Biochemist: Which surface of the target does this antibody Fv cover?

Structural biologist: It covers the C-terminal tail of a DUF3768 domain-containing protein from Alphaproteobacteria, along with neighbouring strands, an acidic loop and part of a helix. The structures and binding effects are a model's plausible guesses, and none is measured.

Biochemist: The target sequence is: MTNDTAQRTEATRRLNEQARSNPGIACRANITIGFQSLSDADRIGALSQIIAFTDFTGENDPHGEQDFGAVYRLASGEWTQQRPQDDKQISETVFWKIDYYDNALEFGSDAPWDASKTTRVMTIMLASEY

The starting Fv is: VH: QVQLQESGPGLVKPSETLSLTCTVSGFIEKFFPVHWVRQAPGKGLEWLGVIDLRGWTEYNTPFTSRLTISVDTSKNQFSLKLSSVTAADTAVYYCARLTPQLDAHWGQGTLVTVSS VL: EIVLTQSPDFQSVTPKEKVTITCRASQSVRIFLHWYQQKPDQSPKLLIKHAKTLESGIPSRFSGSGSGTDFTLTINSLEAEDAATYYCQQNRHKPVTFGQGTKLEIK

This is the structural model for those sequences.
């Protein structure tokens, strides 16, 4: 991996962090019908974990772009970004993802590290909708 | 516009491995789930599994021992391999996007016949 | 696994009449129930998503209703081209499951 590639990956990661931390301000927000069908408390709980999301690993983020994640609702009603060891403890799973479009929203962006050429669309959805 | 196209041999001998490819064009998203569904002649639709460009998969339980779904990101190709086939595996096989919020779309389907 | 049971399995219908197809889920799928039309030698075509929402390009004679476990697809004035097999599908829980299908024929 070249120095230019590493610099582009880090720039992409920073833009993704801004988009995720400021949904609808630093990106276009795409909130699915499934996510909207959750209670107010559940939407707030999930969004709080998404905005503060840091649970990136080499396994779930192998390219370092930090553009996908999952947050989990526990049986208690509490939301967490760390997957419980026992899947039976999970009552709902929400995915968030960032996709890179050109500014016309017609094709994928050739330059995701360049905010002037890229429109980020962040989708928040139930895992079952995926 | 997104298009999905299945391809592979139409005839497979019993006990061999059925191997199919889904070529996807025109998609924009990095996280594009591709589902595999089959339909035996005159029968209903049966979900086999899902994969995305990261290689994340989920399989329908009856198929976990025989089914492998994979992706080659350099070619935008998704593959299905079903081992130890019998006549019961004769079906039209579809690759599809089954997420209505994300532009649901089906390939044309390809018939695979399992016969001696 | 969520089982979807459609009714009827088969119906022969006169053009211009109203057709109703039901789908019952073995447990609640909330609004995550979708309807497909499949004509011979064709792929399934999405008609109704999230129980009630008409997909773009689908004629307004199609409508859907229900939530939870009981769902209905209605064709208000049947056209000849509506002869097809209709499937309900849920994606509230994996595995994704389909109803067994309802075949409509024209009298």

HC and LC mark the binder's heavy and light chain residues, numbered sequentially along each chain, and unmarked residues are the target's. The best design so far is the working design. Which is predicted to bind more tightly, the start or a variant with HC W56F, HC T99N and HC A104D?

Structural biologist: The start, by a wide margin. There, HC W56 rests against the terminal Y130 and HC T99 hydrogen-bonds to the E129 backbone, while HC A104 has no lasting contact. The variant cannot be placed reliably, so the responsible substitution is unclear.

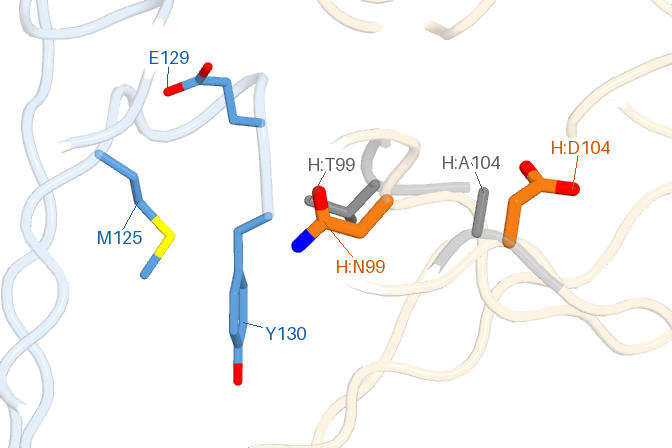
HC T99N and HC A104D near M125, E129 and Y130, with old side chains gray, new ones orange and target residues blue. Only one of the repeated predictions is pictured each time, with dashes for its possible hydrogen bonds; the discussion ignores those that don't recur across predictions.

Biochemist: Would the binder do better or worse after HC P33R and LC I31L?

Structural biologist: Far worse, the prediction says, with no dependable pose. HC P33 normally lies against Y130, whereas LC I31 only grazes I33 and S37. A long, charged arginine may fit poorly beside the tyrosine.

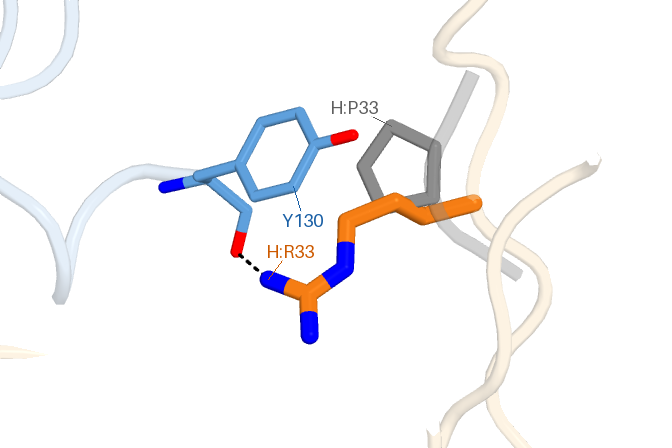
HC P33R beside Y130.

Biochemist: Do HC R54N, LC F32M and LC R92K improve on the working design?

Structural biologist: No, predicted binding declines sharply. The original residues serve separate patches: HC R54 leans on F68, LC F32 covers G34, L126 and E129, and LC R92 forms a salt bridge with E92 while its backbone bonds to S128. Where their replacements sit is uncertain.

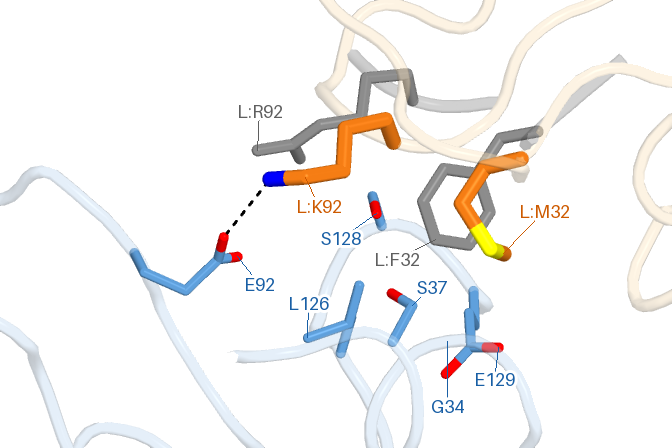
LC F32M and LC R92K with G34, E92, L126, S128 and E129.

Biochemist: Is a variant with HC P33A, HC D52P and HC L102M expected to keep, gain or lose binding?

Structural biologist: To lose a great deal. HC P33 and HC D52 both touch Y130, and HC L102 merely brushes N30. No trustworthy pose emerges, but proline cannot reproduce the aspartate's hydrogen bond to Y130 and might distort the loop.

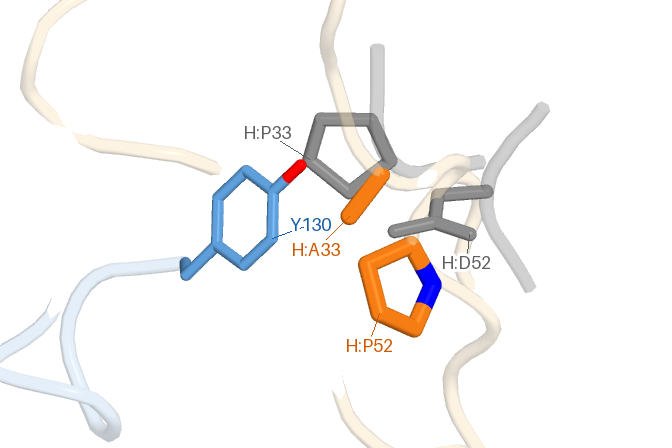
HC D52P and HC P33A around Y130.

Biochemist: Compare LC F32Y, LC R92K and LC K94V with the working design: which binds more tightly?

Structural biologist: The working design is predicted to, by far, and the variant finds no convincing placement. Valine cannot make the hydrogen bond from LC K94 to the Y130 backbone. The added hydroxyl near L126 or the shorter cation facing E92 could also matter.

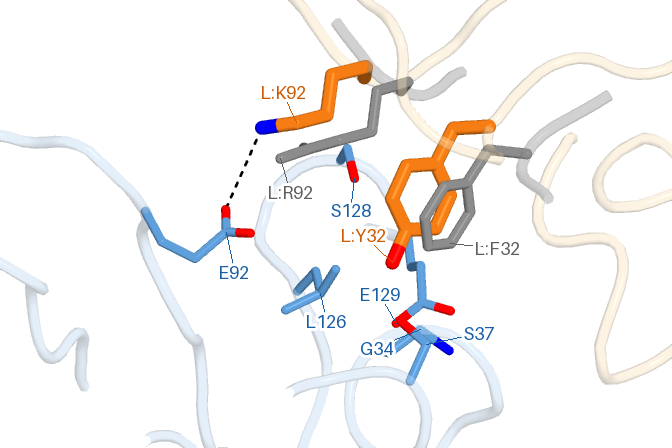
LC F32Y and LC R92K with G34, E92, L126, S128 and E129.

Biochemist: Would binding be better or worse after HC P33L, HC W56F and LC N91S?

Structural biologist: Much worse in the model. Two neighbours of Y130 change together, as does LC N91, whose backbone bonds to S128. Disturbed packing around the tyrosine is plausible, but the new pose is too uncertain to show it.

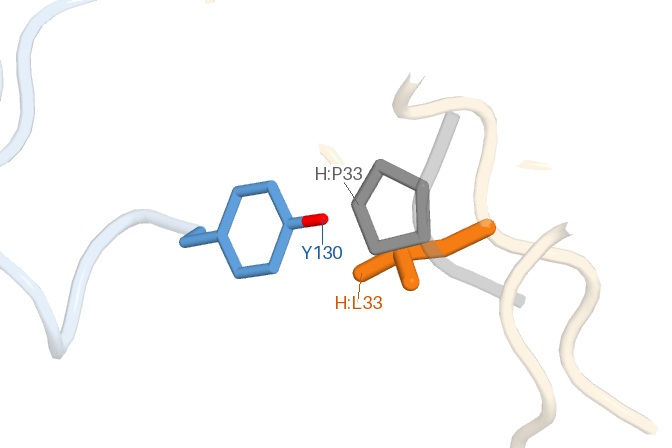
HC P33L beside Y130.

Biochemist: Does the version with HC K30R and HC T99N have improved binding?

Structural biologist: No, predicted binding is on a par, so the start remains the working design. HC R30 preserves the salt bridges to E65 and D67 and the backbone bond to D99, and also reaches Y100. HC N99 gives up the bond to E129, while HC E29 picks up K97 and Y101. HC T99N thus seems tolerable, at least in this company.

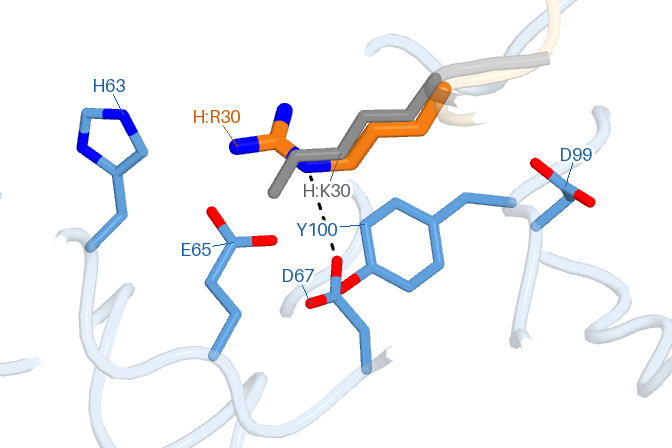
HC K30R with H63, E65, D67, D99 and Y100.

Biochemist: Should HC D52N with LC K94R keep, gain or lose binding?

Structural biologist: It is expected to gain, and becomes the working design. LC R94 bonds to the backbones of both A127 and Y130, where lysine reached only Y130; arginine's broad guanidinium group suits such bridging. The pose shifts, and HC N52 leaves Y130 to skim F68. HC H35 gains a bond to the Y130 backbone and HC R54 a salt bridge with D67, although HC K30 loses E65. Neither substitution can take the credit alone.

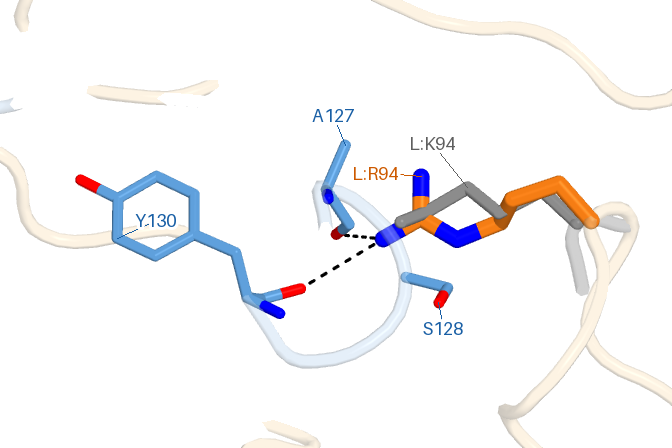
LC K94R with A127, S128 and Y130, the old binder overlaid on the new pose.

Biochemist: Which binds more tightly, that design or its variant with HC F31H and HC Q101L?

Structural biologist: The working design, according to the prediction. HC F31 contacts D67, F68, K97 and Y130; histidine drops Y130 but adds hydrogen bonds to D67 and, through its backbone, K97 and D99. HC L101 trades a hydrogen bond to E129 for packing against T32, M125 and E129. Depriving that glutamate of a polar partner may be the cost.

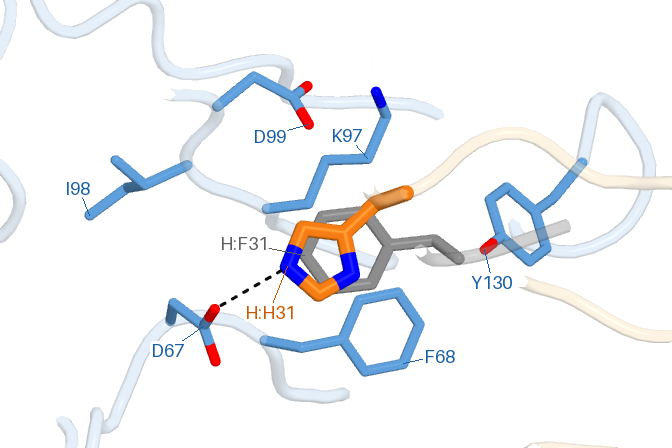
HC F31H with D67, F68, K97, D99 and Y130.

Biochemist: Would binding be better or worse with HC F31H, HC W56Y and LC I31F?

Structural biologist: Better, as modelled, and all three are carried forward. LC F31 settles against I33 and S37, on a helix that isoleucine hardly reached. HC Y56 lies against F95 and Y130, whereas tryptophan spread toward A70, Y72 and R83. HC H31 again bonds to D67. Since that histidine also appears in the previous, losing trial, the other two rings may supply the gain, though neither is tested alone.

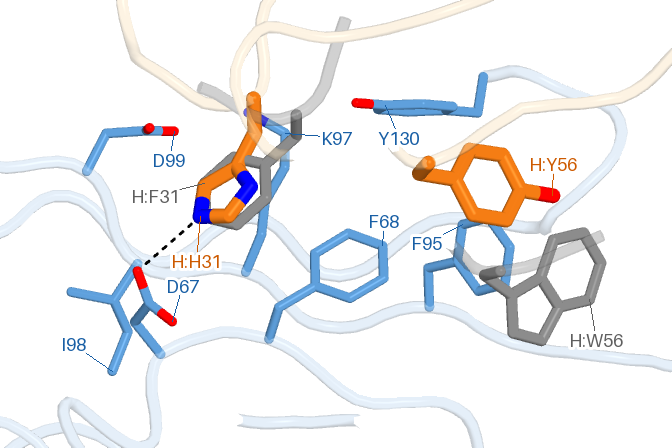
HC F31H and HC W56Y with D67, F68, F95, K97 and Y130.

Biochemist: Do HC E29M, HC T57Q and LC T53E improve binding over the working design?

Structural biologist: Yes, predicted binding improves, and all three join it. HC E29 sat close to D99, so methionine may relieve repulsion between the acids. The pose shifts, bringing HC I28 onto G108 and HC H31 to the Y100 backbone. None of the new residues contacts the target consistently, so the explanation is incomplete.

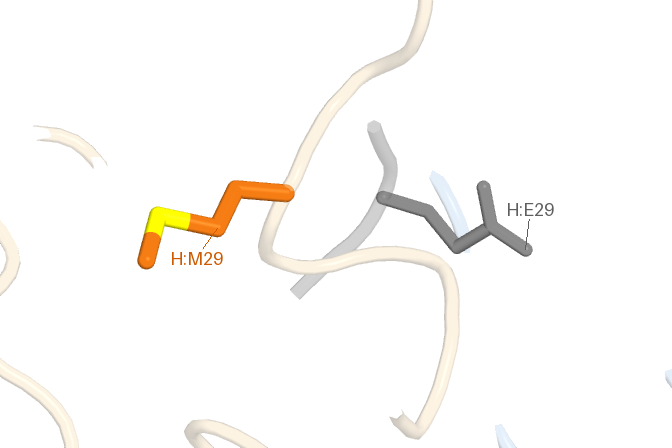
HC E29M, the old binder overlaid on the new pose, with no target residue near enough to draw.

Biochemist: Is HC P33L with HC L53F likely to keep, gain or lose binding?

Structural biologist: A large loss is expected. HC L33 still touches Y130, and HC F53 surrenders only a glancing contact with H63, which explains little. HC H31 does lose contacts with K97 and D99, so proline may help shape that loop.

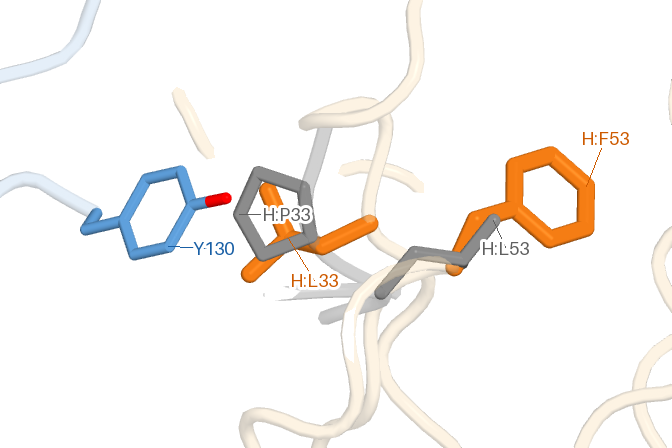
HC P33L and HC L53F with Y130.

Biochemist: Compare HC H31M, LC R30Q and LC N91Q with the working design: which is tighter?

Structural biologist: The working design, by a large computed margin. HC M31 retains K97 and Y101 but lacks histidine's contacts with D99 and Y100. LC Q30 loses arginine's hydrogen bond to S37, and LC Q91 keeps only part of the bonding to S128. These polar losses probably add up.

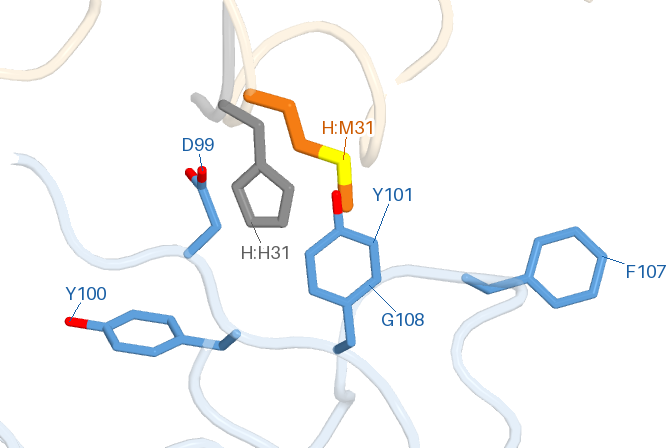
HC H31M with D99, Y100, Y101, F107 and G108.

Biochemist: Would it bind better or worse after HC G55F, HC T99I and LC F31L?

Structural biologist: Far worse, by prediction. HC I99 still touches E129 but has no hydroxyl to bond to its backbone, and LC L31 lets go of I33 and S37. HC F55 finds no stable partner where glycine skirted E59 and P62. The pose also moves, separating HC K30 from D67.

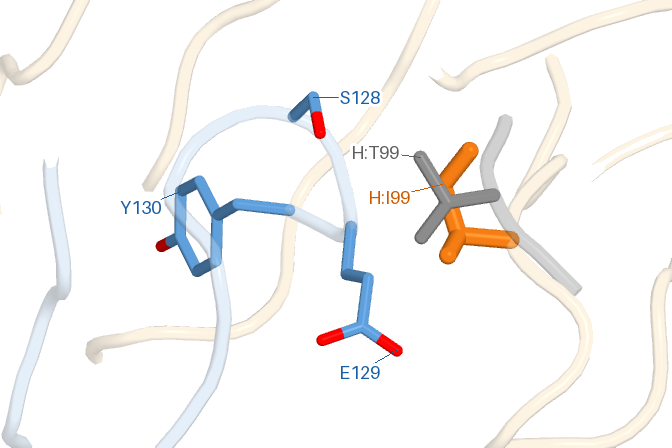
HC T99I with S128, E129 and Y130.

Biochemist: Is binding improved by HC N52E, HC R54K and HC Y56W?

Structural biologist: No, modelled binding falls steeply. In the working design, HC N52 now hydrogen-bonds to Y130, which glutamate only touches. HC R54 forms salt bridges with D67 and D99 and bonds to the D67 and I98 backbones. Lysine holds none of these, suggesting that charge alone is insufficient. HC W56 keeps F95 but loses F68 and Y130.

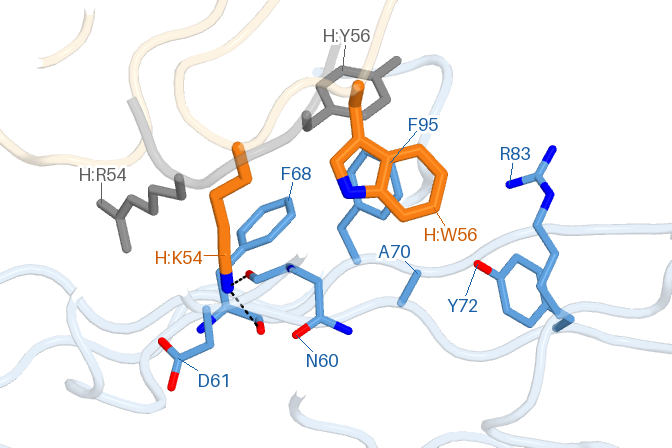
HC R54K and HC Y56W with N60, D61, F68, Y72, R83 and F95.

Biochemist: Which design is best overall?

Structural biologist: The one carrying HC E29M, HC F31H, HC D52N, HC W56Y, HC T57Q, LC I31F, LC T53E and LC K94R. It is predicted to bind far better than the start, with a confidently modelled interface. Its sequence is: VH: QVQLQESGPGLVKPSETLSLTCTVSGFIMKHFPVHWVRQAPGKGLEWLGVINLRGYQEYNTPFTSRLTISVDTSKNQFSLKLSSVTAADTAVYYCARLTPQLDAHWGQGTLVTVSS VL: EIVLTQSPDFQSVTPKEKVTITCRASQSVRFFLHWYQQKPDQSPKLLIKHAKELESGIPSRFSGSGSGTDFTLTINSLEAEDAATYYCQQNRHRPVTFGQGTKLEIK

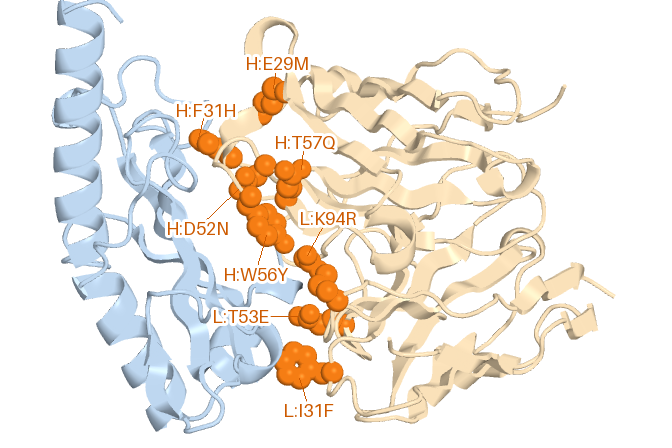
The final complex, with the target pale blue, the binder pale orange and side chains that differ from the start as orange spheres.

Biochemist: What does this target want from a binder?

Structural biologist: The predictions favor enclosing Y130 with HC P33, HC N52 and HC Y56, while HC H35, HC T99, LC N91 and LC R94 hydrogen-bond to the tail's backbone. The acidic patch of E65, D67 and D99 suits lysine or arginine at HC 30, arginine at HC 54 and a polar ring at HC 31. On the light chain, they favor aromatic rings at LC 31 and LC 32 against the helix, with arginines reaching S37 and E92.

Because the substitutions come in groups, each preference is an inference. With that caution, the predictions argue against replacing HC P33, placing an acid beside D99, or exchanging the polar partners of the tail for purely hydrophobic side chains.